# Side-chain replacements in a minibinder against a bacterial cupin

The starting design was an 82-residue helical minibinder set against a bacterial cupin type-2 domain-containing protein. All structures and binding effects described here are estimates from a prediction model, and none was measured.

Target sequence: MQTIRVEETEGEVFPAGRRSCILGGPRGLPVEQFAVGHSTLFPQGAIPEHAHSNEEVYVVLAGRGEMRVGNDVRQVAATTAIYIPSNVPHSLINDSDEDLVVMWMYAPGGVVGHWEDERGGRPA

Starting binder: MESLDDYLDRELERTARALGAPEAAVRAYRDYLREFRRRGGRWPWALAGALARLSRRELEMFWIFRRALARAKRRYLRRLRR

Binder helix 4 made most of the contacts. Its L59 and E60 lay against target V13, W63 sat between the target segments around A16 and F42, and R66, R67, K73 and R74 faced the acidic target loop bearing D97 and D99. Binder helix 3 covered target P15, G120 and G121, while W45, in the preceding loop, rested on target A16 and P48.

Each mutant was compared with the parent sequence, meaning the best design up to that point.

## G49E and L69G

The G49E/L69G mutant scored far above the starting design. Binder G49, in helix 3, had grazed target G121, and glutamate added only a light touch on G120. Position 69 in helix 4 had no lasting target contact either way, and binder R66 and R67 lost contacts with target P43. Glutamate may favor the helix more than glycine did, but the contacts did not explain the gain. Both replacements were carried forward.

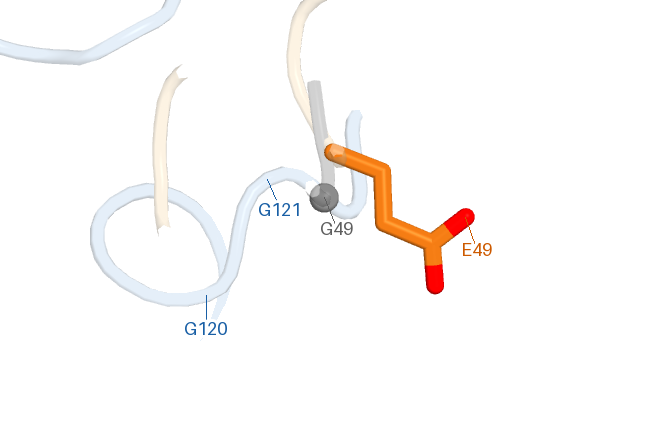
G49E is shown beside target G120 and G121, with the old side chain gray, the new one orange and target residues blue. Here and below, any dashes link polar atoms that lie close in one sampled model; the text follows the consensus of the predictions, so the two can differ.

## E60Y and R66M

Predicted binding was sharply reduced by E60Y with R66M, both in helix 4. Tyrosine only brushed target V13, where glutamate had packed. Methionine lay against target Q44 but gave up arginine's hydrogen bond to it and the salt bridge to target D97, a plausible cost beside an acidic loop.

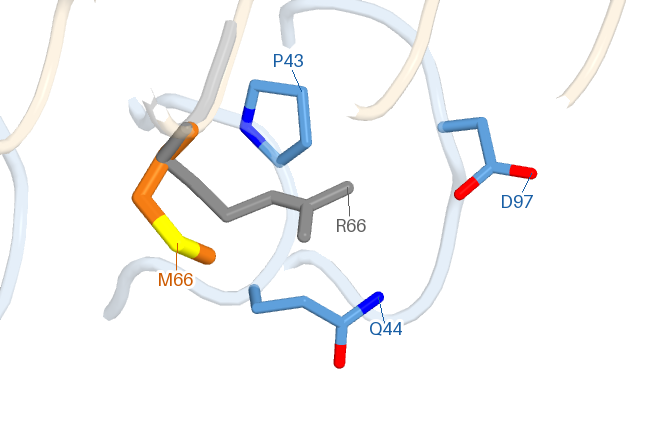
R66M is shown with target P43, Q44 and D97.

## R42K, E49D and R56L

Combining R42K, E49D and R56L was predicted to be strongly deleterious, and the binder could not be placed reliably. In the parent sequence, loop residue R42 had no steady partner, E49 skimmed target G120 and G121, and R56 skimmed target E10 to E12. Removing a positive charge near those glutamates may have contributed.

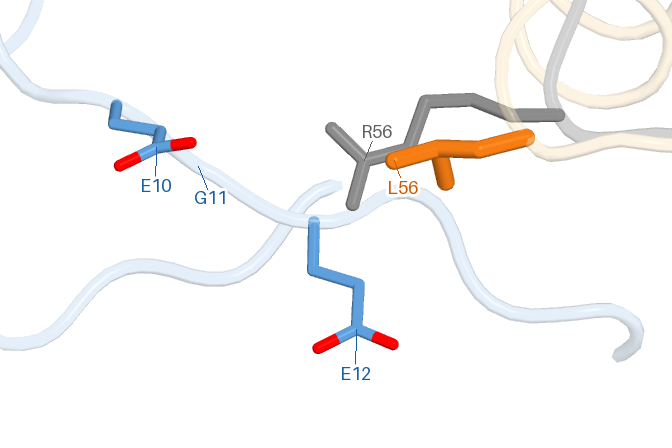
R56L appears beside target E10, G11 and E12.

## A48W and E60L

The A48W/E60L mutant scored far below the parent sequence and had no dependable binding mode. Binder A48 had fitted against target G121, perhaps leaving too little room for an indole. Leucine might seem a natural partner for target V13, but its own effect could not be separated.

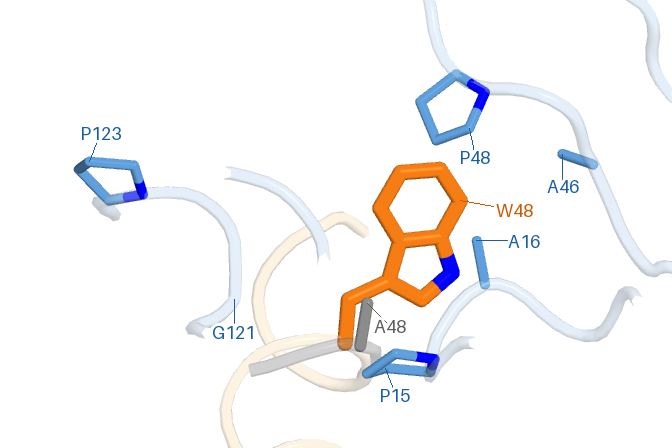
A48W is drawn among target P15, A16, P48, G121 and P123.

## L47D, R56Q and R66L

With L47D, R56Q and R66L, predicted binding was reduced. Loop position 47 stayed off the target, and binder Q56 gained a hydrogen bond to the target V13 backbone. L66 traded arginine's polar contacts for packing on target P43 and Q44. Binder K73 also lost its salt bridge to target D97, and a new one from R74 apparently did not compensate.

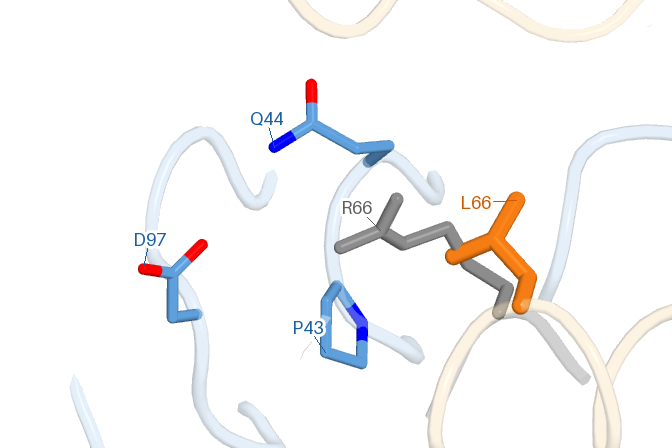
R66L is shown near target P43, Q44 and D97.

## E35R, P44Y and A48R

Together, E35R, P44Y and A48R were predicted to destabilize the complex greatly. Position 35 in helix 2 remained out of contact, the new loop tyrosine reached target P15 and A16, and R48 hydrogen-bonded to the target G121 backbone and touched P123. Only binder K73's packing on target D97 was lost, so the contacts offered little explanation.

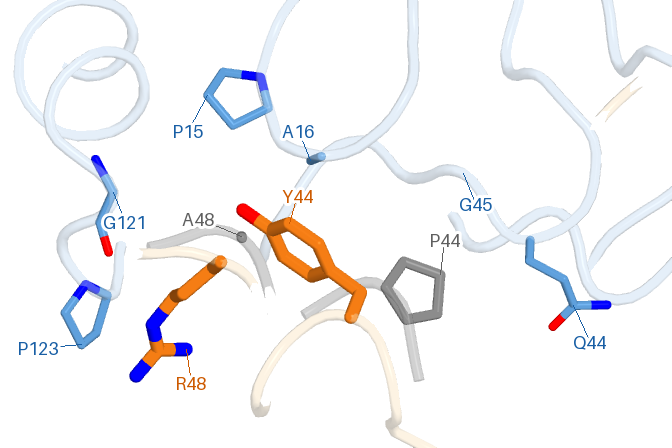
A48R and P44Y appear with target P15, A16, Q44, G45, G121 and P123.

## L51I and W63A

Predicted binding fell steeply with L51I and W63A, leaving no trustworthy model of the complex. Binder W63 had spanned the target segments around A16 and F42, which a methyl group cannot do. That was the likelier cause, although isoleucine also changed the shape of a helix 3 side chain that had rested on target P15.

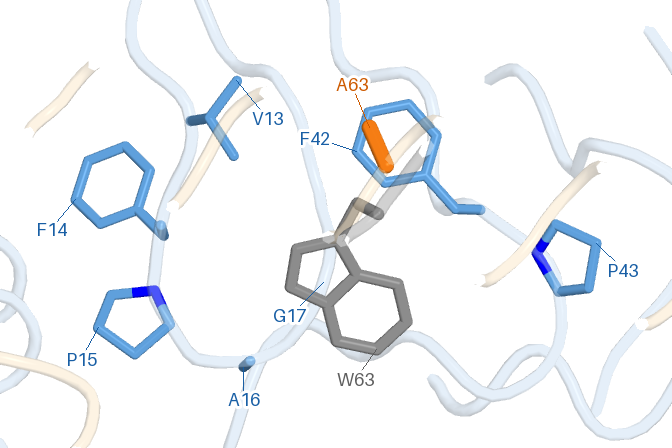
W63A is shown against target V13 to G17, F42 and P43.

## R42Y and E60Q

The R42Y/E60Q pair was predicted to be highly deleterious, and the binder's placement became uncertain. R42 had made no lasting contact, and glutamine nearly matches the glutamate that lay on target V13. Both replacements removed a charge, but the old contacts did not account for so large a drop.

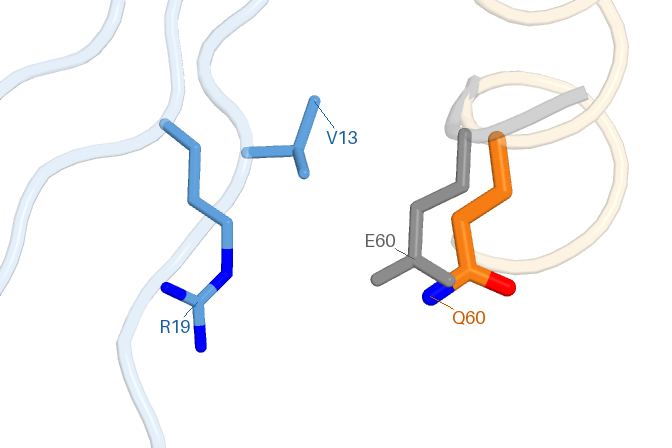
E60Q is drawn with target V13 and R19.

## L51A, E60S and R66A

The mutant carrying L51A, E60S and R66A scored far below the parent sequence, with no reliable docking. The original side chains had engaged target P15, V13, and Q44 with D97, respectively. Shortening all three probably removed support across the interface.

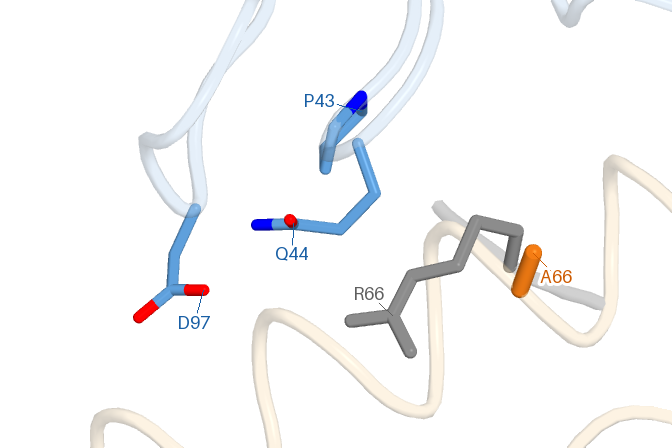
R66A appears beside target P43, Q44 and D97.

## R42P, R56S and R66Y

A large loss of predicted binding followed R42P, R56S and R66Y, and no convincing complex emerged. Tyrosine lacks the charge with which binder R66 had paired with target D97. Serine also shortened the reach toward target E10 to E12, and proline may have constrained the binder loop.

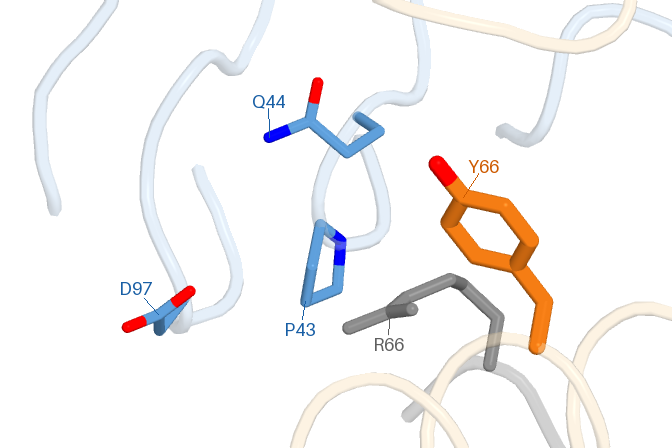
R66Y is shown with target P43, Q44 and D97.

## E49D and A52M

E49D and A52M, both in helix 3, were predicted to be severely deleterious, leaving the binding mode unresolved. Binder A52 had nestled against target P15 and G120, where methionine may not fit. Aspartate is also a poorer helix former than glutamate, though it was never tried alone.

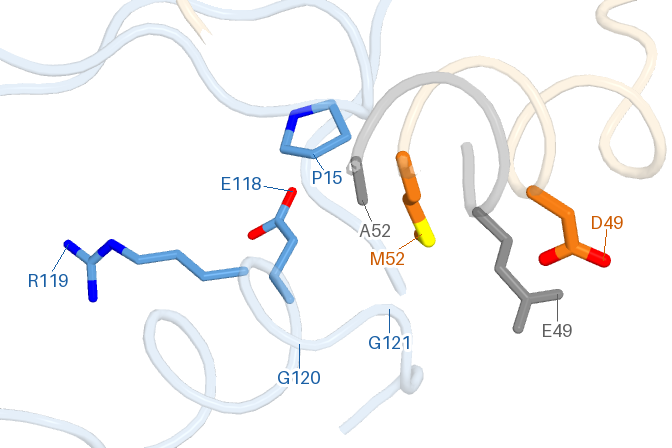
A52M and E49D are drawn with target P15 and E118 to G121.

## A48G and E60D

The A48G/E60D mutant scored far lower than the parent sequence and could not be positioned with confidence. Each replacement removed just one carbon, from side chains touching target G121 and V13, respectively. Both also tend to weaken helices, so either packing or helix stability could have suffered.

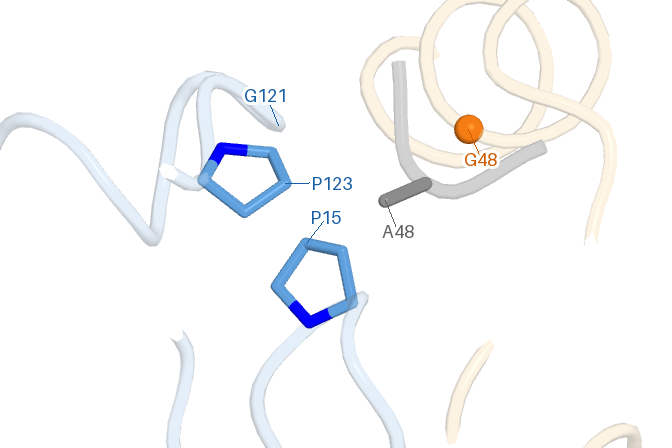
A48G, laid onto the pose of the parent sequence, is shown with target P15, G121 and P123.

## P44N and K73Y

P44N with K73Y was predicted to destabilize the complex markedly, and the resulting geometry was unreliable. Tyrosine could not reproduce binder K73's salt bridge to target D97. Binder P44 had no steady target contact but may have helped shape the loop carrying W45.

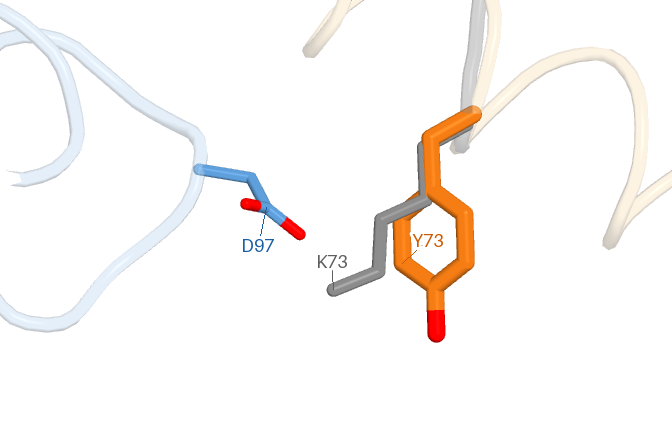
K73Y appears next to target D97.

## P44L and L59Y

Predicted binding was greatly reduced for P44L with L59Y, again without a credible placement. Binder L59 had lain along target V13, F14 and P15, a surface that may not accommodate a longer aromatic side chain with a polar tip. The loop proline was removed too, so the blame could not be assigned.

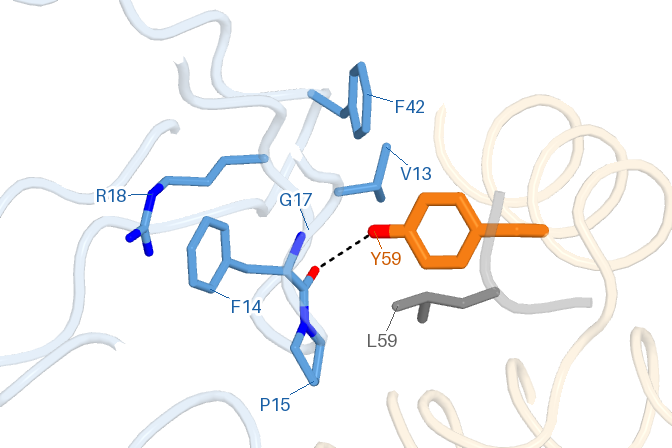
L59Y is shown among target V13, F14, P15, G17, R18 and F42.

## Y32N and L59I

The Y32N/L59I mutant scored above the parent sequence. Position 32 in helix 2 lost its faint contact with target Q44, isoleucine kept target P15 but released V13 and F14, and binder A48 came off target G121. These losses did not explain the improvement. Both replacements entered the parent sequence.

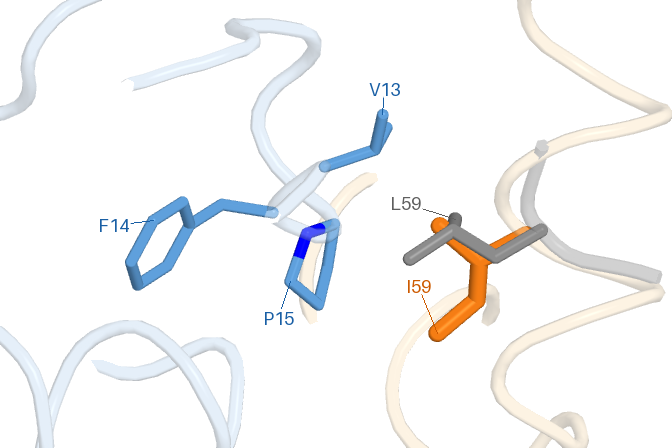
L59I is drawn against target V13, F14 and P15.

## L47N, I59L and R74K

L47N, I59L and R74K were together predicted to be beneficial. The restored leucine regained target V13 and F14. K74 formed a salt bridge with target E98 in place of arginine's packing and its hydrogen bond to the target D97 backbone. N47 made no steady contact, but nearby binder W45 left target P48 for Q44 and N94, A48 gained target P15, and F36 lost target Q44.

All three were carried forward. Because position 59 changed in opposite directions in two improved mutants, neither leucine nor isoleucine was established as preferable.

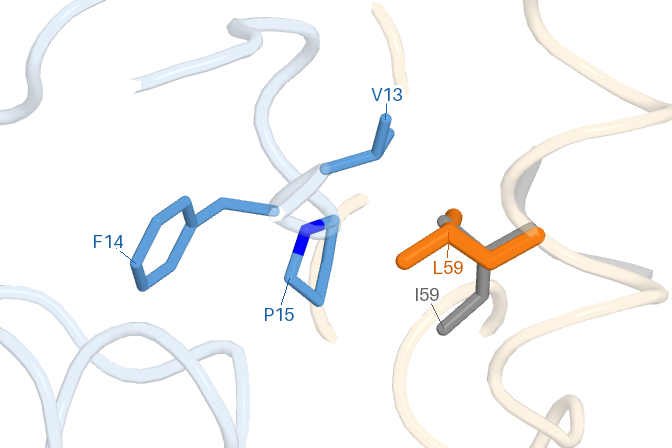
I59L is shown against target V13, F14 and P15.

## L51R and K73S

The L51R/K73S mutant scored far below the updated parent sequence. Arginine stayed on target P15 and hydrogen-bonded to its backbone, but serine lost the salt bridge to target D97. Binder W45 also moved from target Q44, I93 and N94 to P48 and P123. Those losses may have outweighed the new bond.

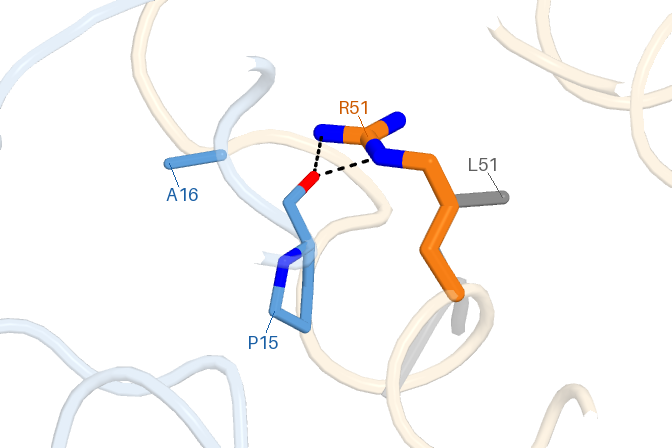
L51R appears with target P15 and A16.

## W43N, P44Q and A52Y

Predicted binding dropped heavily with W43N, P44Q and A52Y. Binder position 43 lost its packing on target Q44, which the new glutamine took up. Y52 touched target P15 and G121 rather than P15 and G120, while binder A48 lost target P15 and W45 lost target Q44 and N94. Crowding at helix 3 and a rearranged loop were both plausible causes.

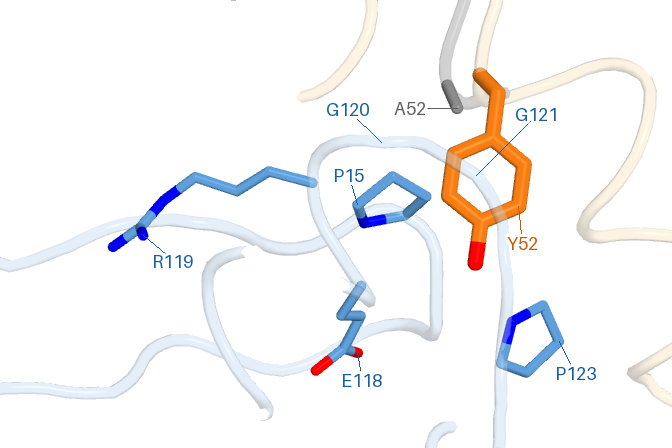
A52Y is drawn with target P15, E118 to G121 and P123.

## E49M, A70I and K73T

The combination of E49M, A70I and K73T was predicted to be strongly destabilizing. Methionine packed against target G121, and isoleucine added target Q44 to alanine's contacts with P43 and D97. However, threonine lost the salt bridge to target D97, the binder shifted, and its W45 left target Q44, I93 and N94. Extra hydrophobic contact apparently did not make up for this.

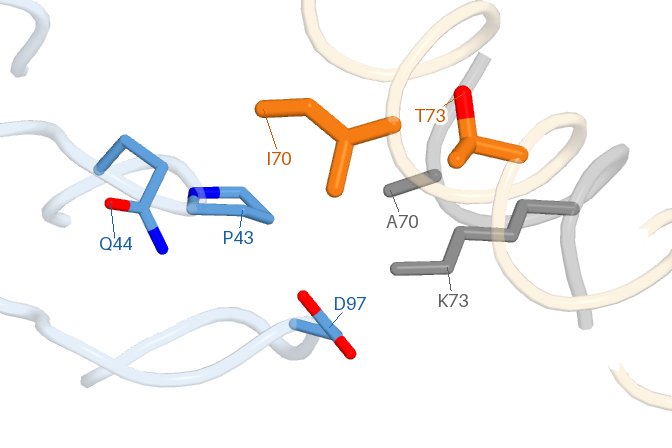
A70I and K73T are shown with target P43, Q44 and D97.

## What the predictions favor

The best design was the L47N/I59L/R74K mutant, which differed from the start by Y32N, L47N, G49E, L69G and R74K. It scored far above the starting design, and its interface was predicted with confidence.

Final binder: MESLDDYLDRELERTARALGAPEAAVRAYRDNLREFRRRGGRWPWANAEALARLSRRELEMFWIFRRAGARAKKRYLRRLRR

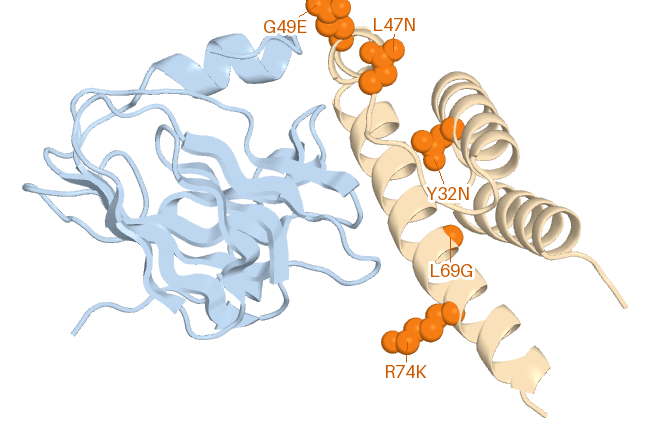
The final complex is shown with the target pale blue, the binder pale orange and side chains that differ from the start as orange spheres.

Every mutant combined replacements, so preferences at single positions are inferences. The predictions favor a hydrophobic center, with binder L51 on target P15, leucine or isoleucine at 59 beside it, and W63 spanning target V13, A16, G17 and F42. In the best model, the binder's loop tryptophans W43 and W45 extended this packing to target Q44, with W45 also covering target I93 to D95.

Around that center, they favor alanine at binder 48, 52 and 70, where the helices approach target loops and G120 closely, along with glutamate at 49 and 60 and R56 reaching the target G11 backbone. The acidic target loop is best matched by a basic face on helix 4: binder R67, K73 and K74 paired with target D99, D97 and E98, respectively, while R66 hydrogen-bonded to the target P43 backbone.

The predictions argue against removing the charge at binder 66 or 73, replacing E60, truncating W63, or enlarging the interface alanines, even when a larger side chain adds contacts.